# Reshaping an antibody against a plant bHLH protein's ACT-like domain

Our target came from a Pentapetalae plant bHLH transcription factor containing an ACT-like domain: MASKLQKRMTLRRKLHVLKTLTNSKSEVKVEKVGEEFLVRVTCKKGQDVLVSILEAFEEMGLNVLQARVSCNYFLNIEAIVKAQDQGIDVREITQAVHKAIGKQDGEGTQIL

Our starting binder was an antibody Fv: VH: QVQLVQSGAEVKKPGSSVKVSCKASGYTSTYYPMHWVRQAPGQGLEWMGWINIEKGITQYNEKFKGRVTITADKSTSTAYMELSSLRSEDTAVYYCARFGNRESYWGQGTTVTVSS VL: DIQMTQSPSSLSASVGDRVTITCKASQNIYIYVAWYQQKPGKAPKSLISSASRLQSGVPSRFSGSGSGTDFTLTISSLQPEDFATYFCQQYFDSPTTFGQGTKVEIK

Backbone model:
Amino acid sequence: MASKLQKRMTLRRKLHVLKTLTNSKSEVKVEKVGEEFLVRVTCKKGQDVLVSILEAFEEMGLNVLQARVSCNYFLNIEAIVKAQDQGIDVREITQAVHKAIGKQDGEGTQIL
Amino acid sequence: QVQLVQSGAEVKKPGSSVKVSCKASGYTSTYYPMHWVRQAPGQGLEWMGWINIEKGITQYNEKFKGRVTITADKSTSTAYMELSSLRSEDTAVYYCARFGNRESYWGQGTTVTVSS
Amino acid sequence: DIQMTQSPSSLSASVGDRVTITCKASQNIYIYVAWYQQKPGKAPKSLISSASRLQSGVPSRFSGSGSGTDFTLTISSLQPEDFATYFCQQYFDSPTTFGQGTKVEIK
């Protein structure tokens, strides 16, 4: 019974992500856990998108502690990162990841 | 292209204070703080503290126990380090630096000599 | 604070020798180590970041390796201009800390 409910909830989440991606949008979720950040990204595959996201982490002084990457129909990234200094928040990370994805899509919106 | 340019050498008497400046020029990320590191003659590198110029957030090495004050002028991209109650063991070269995952940048150093 | 223990404290080598300098962290710092070269009267110069990433303009005879707690800087064929003191630095956690330095003397 609990296994069937969890399977339905997982399927619902998968369908939501598919709808988001068919609208040419990425999904970026950033969560602060203690002194670390959990960064979850799902987006369309593209040349150098992963590299652009990793470069954004480097530019922000985020040390990647752990990462899971899958590259099937979508690019999926789940990373645990730690800021070298405590000045960075969830909003800044989210914006930088979106900007990194947008570079590959040709969206040149500059947000500071 | 990034450069960190520091103020000139200083000779000070014990008990006085010194204020060293560090001006950043060229493209620099706003996410990296400006660090201050000193090196006494023949000694290793000793971290003094940092400032995030944009947010004004600081952290200090407790060894200096409030003798160090780090400030910044955001409009000129300049950081300042003031060390008070100078002693002869404060004679050192004082560096500003930015430590990045890709590249680190160091100022040229400011020699501070404390003597009677 | 994370202590960085560097060894040896000094060494002498001939031009063309392979030189190895080690740095040990007091806790896991993953790959977040930098290496610097410092010549007398000069500011430190960046050689390596992220344990193994060679900095722009640094000769390929320099390399870095390691992860976790044990890190190595290698000079594959020592040149006369490599006479200097070398430092490791951890930037995994605040405050950043440095090794004591290794003085390399060329015979």

The site comprised the target's helical residues E55, E58, E59, M60 and E92, strand segments L62–L65 and K82–A83, and loop residues G61 and Q84–I88. The heavy chain covered the acidic helices and the loops, while the light chain mostly met the strands.

Numbering runs sequentially along each chain, following no antibody scheme, and residues without a chain label are the target's. None of these antibodies was made or assayed; every structure and binding effect was computed.

## Heavy-chain P33->R and F99->N

With these mutations in CDR-H1 and CDR-H3, predicted affinity fell sharply from the starting design, our first template. The proline had rested against D85, and the phenylalanine had only grazed Q84. An arginine near an aspartate might sound attractive, but the variant could not be placed reliably. Either original residue may have supported the shape of its loop.

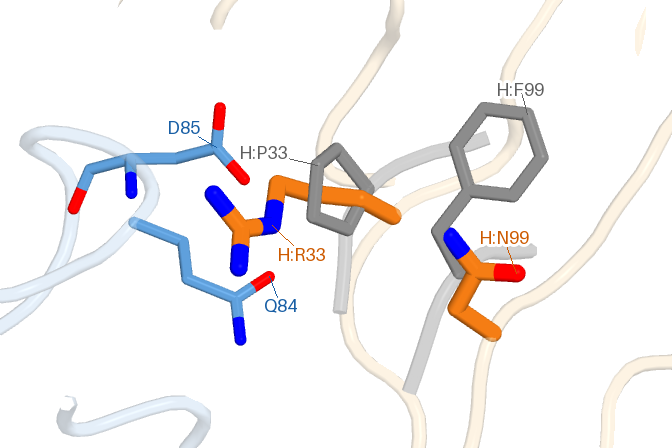
Heavy-chain P33->R and F99->N overlaid on the template's pose near Q84 and D85, with old side chains gray, new ones orange and target residues blue. These views use one predicted model apiece and draw its polar contacts as dashes; the description keeps to bonds found in a majority of the models.

## Heavy-chain K55->Q and light-chain D93->T

Removing these two charges was predicted to weaken binding. The CDR-H2 lysine had paired with E92 and hydrogen-bonded to the G87 backbone, while the CDR-L3 aspartate had paired with K82. No dependable pose emerged, but neutral replacements could preserve neither salt bridge, a plausible cost.

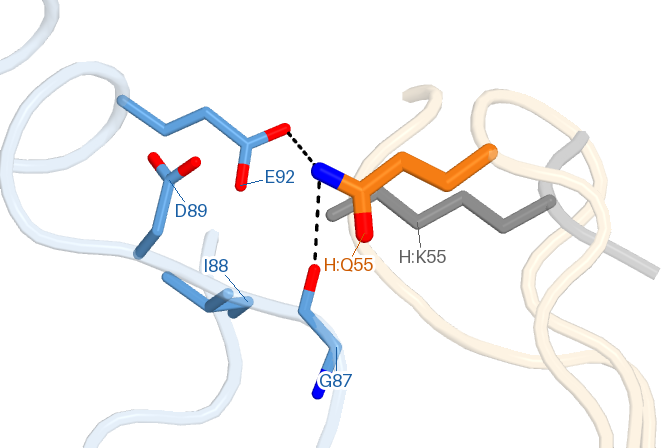
Heavy-chain K55->Q beside target G87, I88, D89 and E92.

## Heavy-chain N101->I and R102->L

This more hydrophobic CDR-H3 came out behind in the prediction. The asparagine had hydrogen-bonded to Q84, and the arginine had formed salt bridges with E55 and E58. Isoleucine now lay against G61, L62 and N63, and leucine against E58, which also lost its bridge to light-chain R53. Greasy contacts apparently made poor substitutes on such a polar patch.

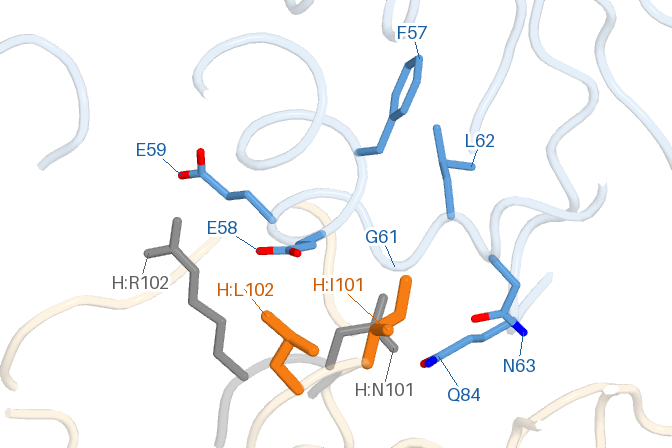
Heavy-chain N101->I and R102->L among target E58, G61, L62, N63 and Q84.

## Light-chain Y30->I, R53->Y and Y91->M

One mutation in each light-chain CDR left predicted affinity about level. Isoleucine kept the contact with L65, and methionine kept a backbone hydrogen bond to N63. The arginine's salt bridge to E58 disappeared, perhaps offset by new bonds to N63 from heavy-chain N101 and the light-chain F92 backbone.

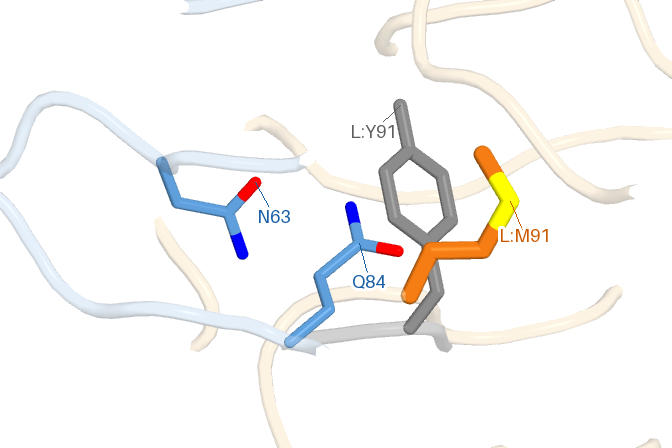
Light-chain Y91->M near target N63 and Q84.

## Heavy-chain Y32->H and W50->Y, light-chain Y91->L

Predicted affinity rose substantially, and this variant became the template. In CDR-H1, histidine bonded to the backbone of E59, where tyrosine had engaged those of E58 and G61. The new CDR-H2 tyrosine stayed against D85 and added a hydrogen bond to the Q86 backbone.

In CDR-L3, leucine kept the backbone bond to N63 and added one to Q84, while neighboring light-chain F92 gained backbone bonds to N63 and K82. A smaller side chain may have let this loop settle better, although the three mutations shared the credit.

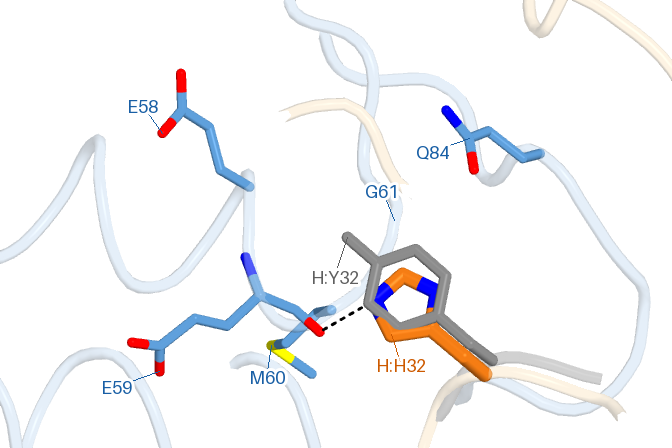
Heavy-chain Y32->H beside target E58–G61 and Q84.

## Heavy-chain S29->T and F99->N, light-chain L91->A

This combination was computed to be strongly unfavorable. Both heavy-chain positions lost their faint target contacts, and alanine lacked leucine's backbone bond to Q84. Heavy-chain N101 also let go of N63 and Q84, and heavy-chain R102 lost its E58 bridge. Removing hydrophobic bulk may have unsettled CDR-H3.

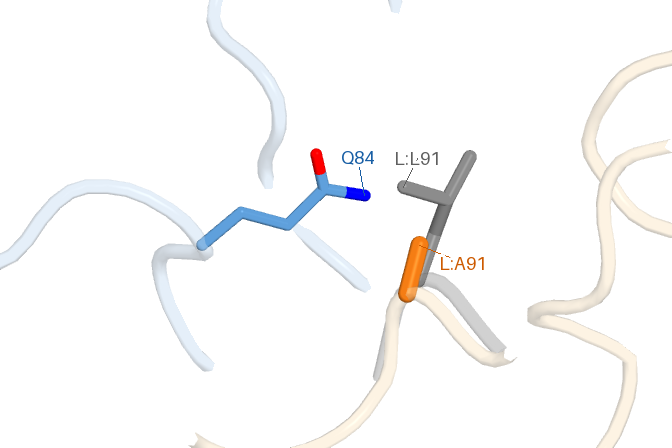
Light-chain L91->A next to target Q84.

## Heavy-chain Y50->D and light-chain L91->D

The double aspartate variant was expected to be a much weaker binder, and its placement was uncertain. The tyrosine had leaned on D85, so an acid there risked repulsion. The leucine had bonded to N63 and Q84 through its backbone, and a charge may have been costly in that close setting.

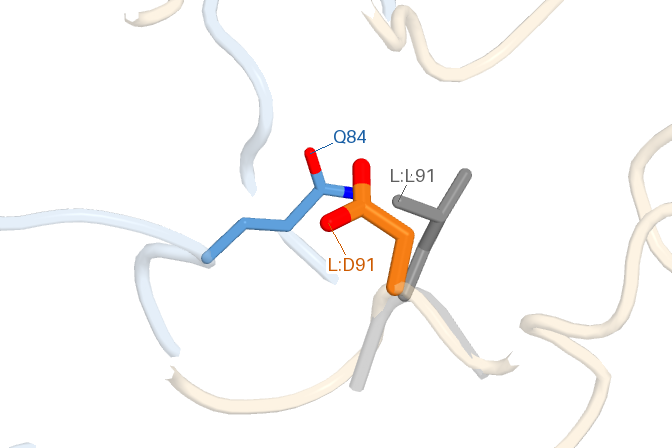
Light-chain L91->D superimposed on the template's pose at target Q84.

## Heavy-chain H32->L and Y50->W, light-chain F92->L

Here predicted affinity hardly moved. The heavy-chain mutations gave up bonds to the E59 and Q86 backbones, though heavy-chain S29 picked up the former. In CDR-L3, leucine still touched K82 but lost phenylalanine's L65 contact and backbone bonds. The contacts did not explain why so much loss was tolerated.

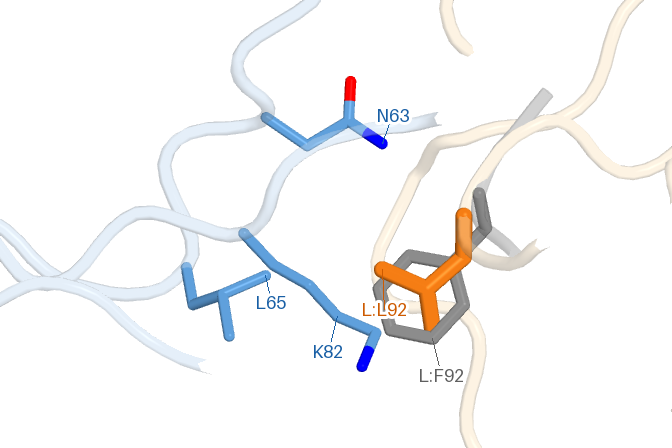
Light-chain F92->L with target N63, L65 and K82.

## Heavy-chain N101->K and light-chain F92->D

Adding charges to both CDR3 loops put this variant far behind in the prediction. The original residues had engaged N63, Q84, L65 and K82. Now the antibody adopted a different pose, with lysine against L112 and aspartate paired with K99. That new salt bridge evidently did not compensate for the original fit.

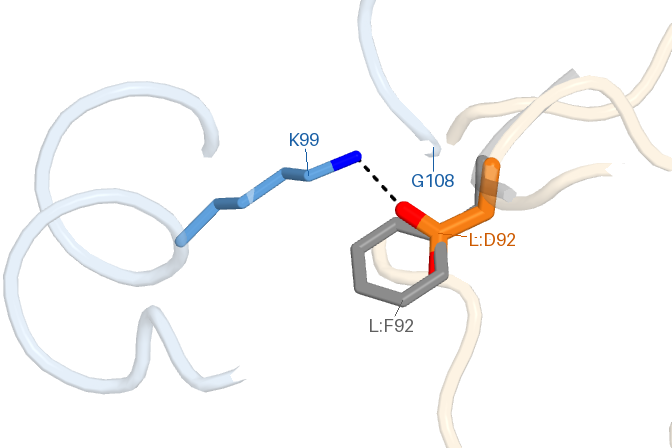
Light-chain F92->D near target K99 and G108, with the template laid onto the variant's pose.

## Heavy-chain I57->V and N101->A, light-chain Y32->R

Predicted affinity fell with this trio. Valine remained peripheral in CDR-H2, while alanine surrendered asparagine's hydrogen bonds to N63 and Q84. The CDR-L1 arginine took over those partners, but tyrosine's bond to the V64 backbone vanished, as did the backbone bonds of light-chain L91. Reaching the same partners from another loop seemed insufficient.

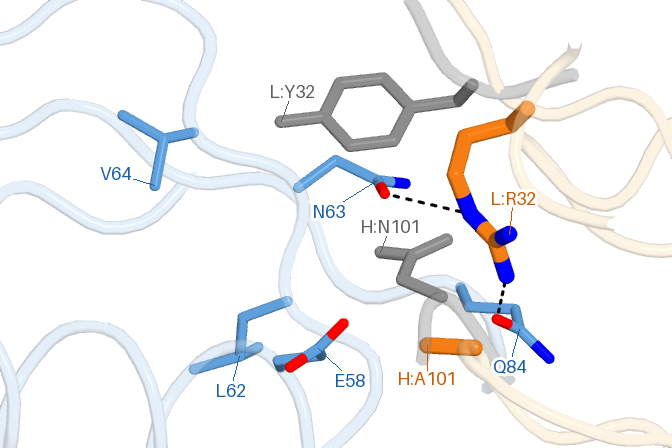
Light-chain Y32->R and heavy-chain N101->A around target E58, N63, V64 and Q84.

## Heavy-chain S29->R and light-chain R53->H

These mutations were computed to be roughly neutral. In CDR-H1, arginine merely brushed E59, as serine had. The CDR-L2 histidine made no lasting contact, and E58 lost its salt bridges to both chains. New backbone-mediated hydrogen bonds between E58 and heavy-chain H32, N101 and R102 may have compensated.

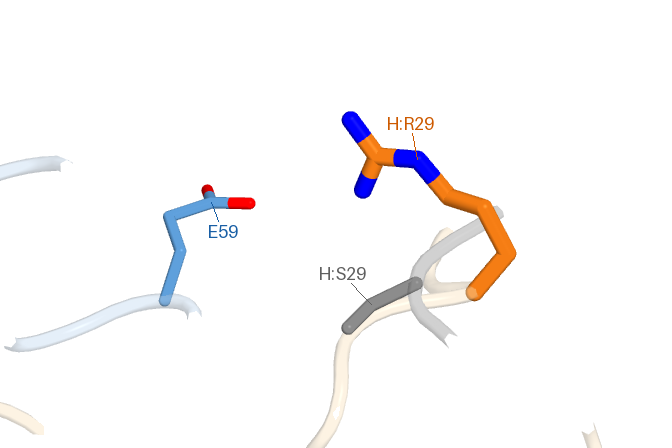
Heavy-chain S29->R beside target E59.

## Heavy-chain E54->D and light-chain L91->Y

This pair was predicted to weaken binding. Neither CDR-H2 acid held a target contact, which pointed toward the restored tyrosine. The backbone bond from that position to Q84 was lost, along with those from light-chain F92 to N63 and K82. These bonds had arrived with leucine, supporting the idea that it helped seat CDR-L3.

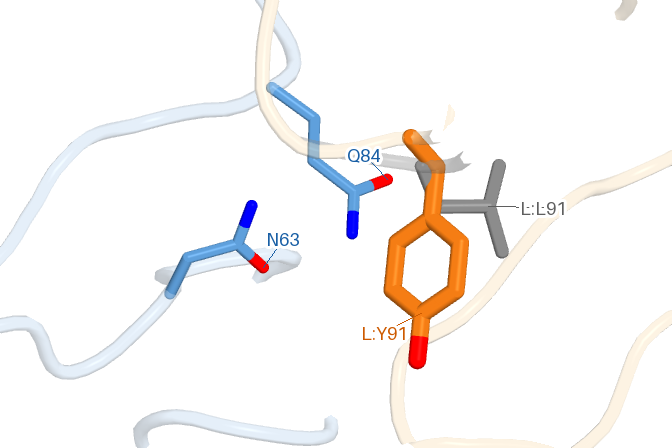
Light-chain L91->Y with target N63 and Q84.

## Heavy-chain H32->R and Y50->W, light-chain D93->K

The variant drew about even with the template in the prediction. Arginine exchanged histidine's E59 contacts for an E58 salt bridge, and tryptophan hydrogen-bonded to D85 instead of Q86. Reversing the CDR-L3 charge removed the bridge to K82. Gains and losses plausibly canceled.

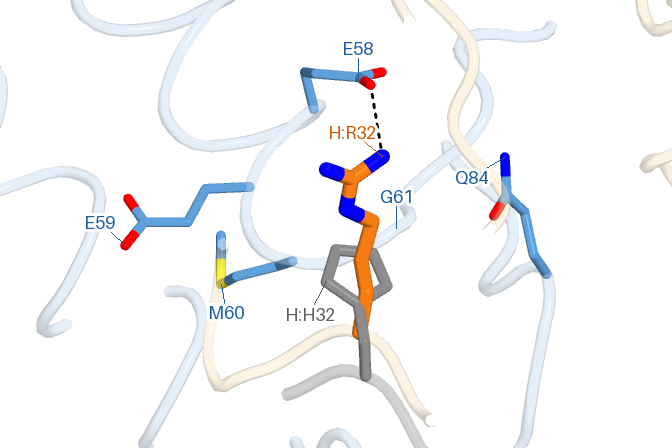
Heavy-chain H32->R near target E58–G61 and Q84.

## Heavy-chain K55->S and F99->Q, light-chain L91->T

Predicted affinity fell steeply with these three polar replacements, and no trustworthy pose remained. Serine could not reproduce lysine's salt bridge with E92. The other mutations removed hydrophobic side chains near Q84, possibly loosening both CDR3 loops.

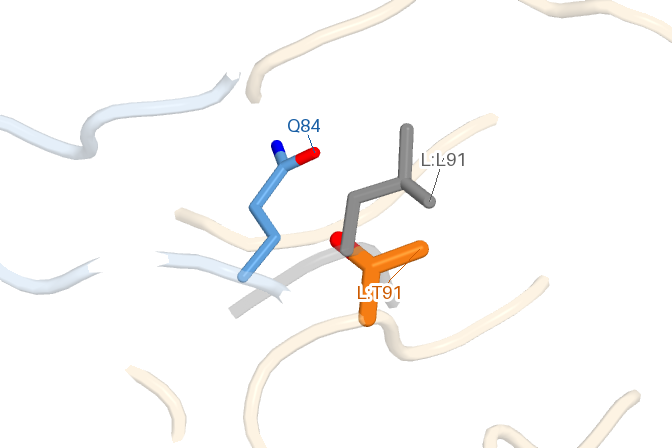
Light-chain L91->T overlaid on the template's pose beside target Q84.

## Heavy-chain Y50->W and light-chain F92->Q

This variant came out ahead in the prediction and became the template. Glutamine gave up phenylalanine's packing against L65 and K82, kept the backbone bond to K82, and now reached N63 with its side chain. An amide seemed well suited to that polar partner.

Tryptophan, the starting residue, covered D85 without bonding to Q86, and heavy-chain S29 regained its bond to the E59 backbone. The same reversion had appeared in two neutral variants, making glutamine the likelier contributor, though it was never tested alone.

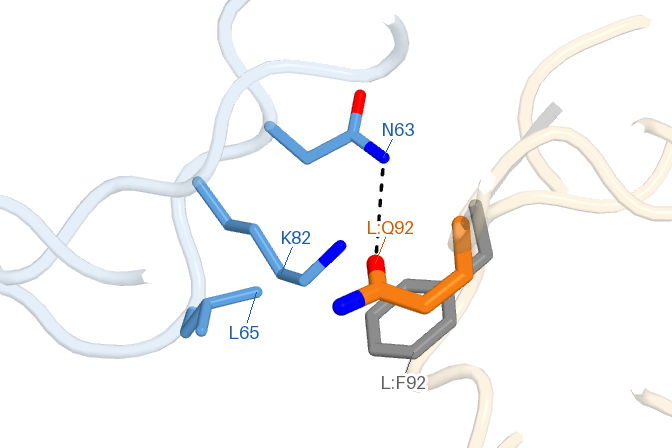
Light-chain F92->Q among target N63, L65 and K82.

## Heavy-chain P33->A, light-chain Y32->F and L91->N

Against the new template, these mutations were computed to be unfavorable. Alanine still touched D85, but phenylalanine lacked the hydroxyl for tyrosine's bond to the V64 backbone. Asparagine added a hydrogen bond to Q84, apparently too little when the E58 salt bridges and the bond from light-chain Q92 to K82 also disappeared.

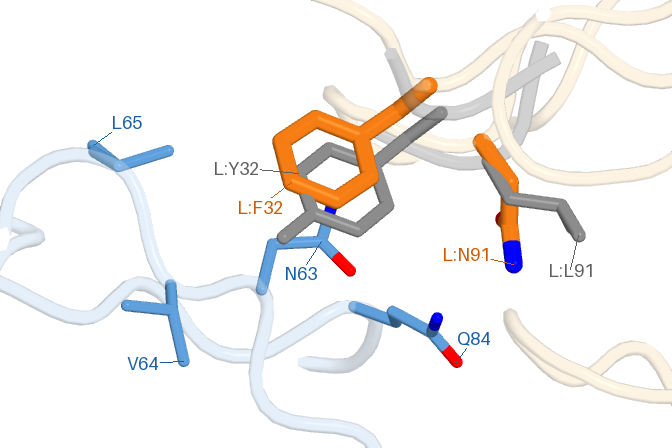
Light-chain Y32->F and L91->N beside target N63–L65 and Q84.

## Heavy-chain S29->R and R102->H, light-chain L91->V

A weaker binder was expected from this set. The CDR-H1 arginine lost serine's bond to the E59 backbone. In CDR-H3, histidine still lay against E58 but made neither the salt bridge nor the backbone bond, consistent with a shorter, mostly neutral residue. Valine preserved the backbone bond to N63, while adjacent light-chain Q92 released K82.

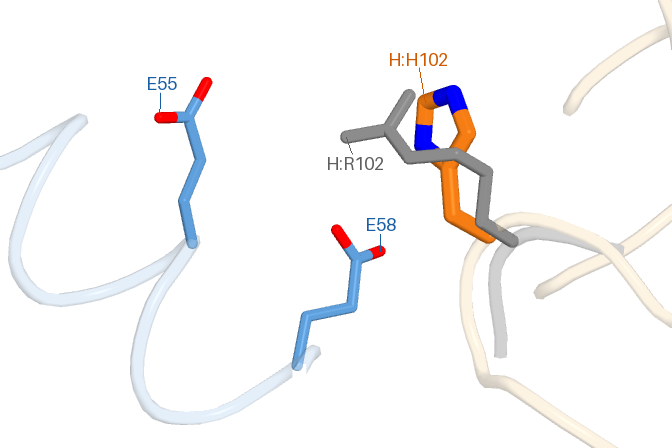
Heavy-chain R102->H with target E55 and E58.

## Heavy-chain Y31->I and P33->Y, light-chain Y30->W

Reworking both CDR1 loops lowered predicted affinity. Isoleucine lost the original tyrosine's packing against M60 and I88, while the new tyrosine met I88 instead of proline's partner, D85. Heavy-chain S29 also lost its E59 bond. Tryptophan kept the L65 contact, so the heavy-chain mutations looked the likelier cause.

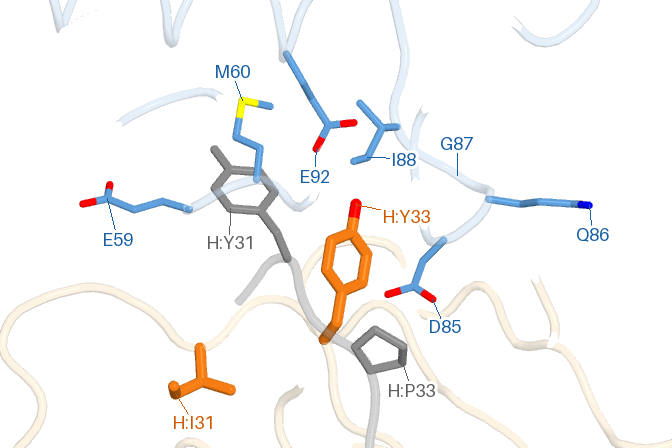
Heavy-chain Y31->I and P33->Y near target E59, M60, D85 and I88.

## The final design and what the predictions favored

The best design carried heavy-chain Y32->H with light-chain Y91->L and F92->Q: VH: QVQLVQSGAEVKKPGSSVKVSCKASGYTSTYHPMHWVRQAPGQGLEWMGWINIEKGITQYNEKFKGRVTITADKSTSTAYMELSSLRSEDTAVYYCARFGNRESYWGQGTTVTVSS VL: DIQMTQSPSSLSASVGDRVTITCKASQNIYIYVAWYQQKPGKAPKSLISSASRLQSGVPSRFSGSGSGTDFTLTISSLQPEDFATYFCQQLQDSPTTFGQGTKVEIK

Its interface was modelled with confidence, and it was expected to be a much stronger binder than the start.

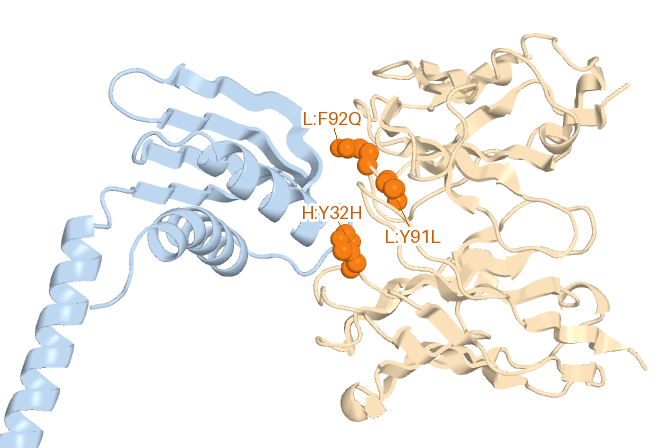
The final complex, with the target pale blue, the antibody pale orange and side chains differing from the start as orange spheres.

So what did this target want? Since mutations always came in groups, these preferences remained inferences. At the center, the predictions favored neutral hydrogen bonding around N63, V64 and Q84, from amides at heavy-chain 101 and light-chain 92 and tyrosine at light-chain 32. They also favored leucine at light-chain 91 and phenylalanine at heavy-chain 99, probably as loop supports.

Around that center, they favored positive charges, heavy-chain R102 facing E58 and heavy-chain K55 facing E92. Rings supplied the packing, with heavy-chain Y31 on M60 and I88, and heavy-chain P33 and W50 on D85. Heavy-chain 32 and light-chain 53 were more forgiving.

The predictions argued against stripping CDR-H3 of its polar contacts, placing an acid beside D85, adding charges around N63, or replacing the hydrophobic loop supports with small or polar side chains.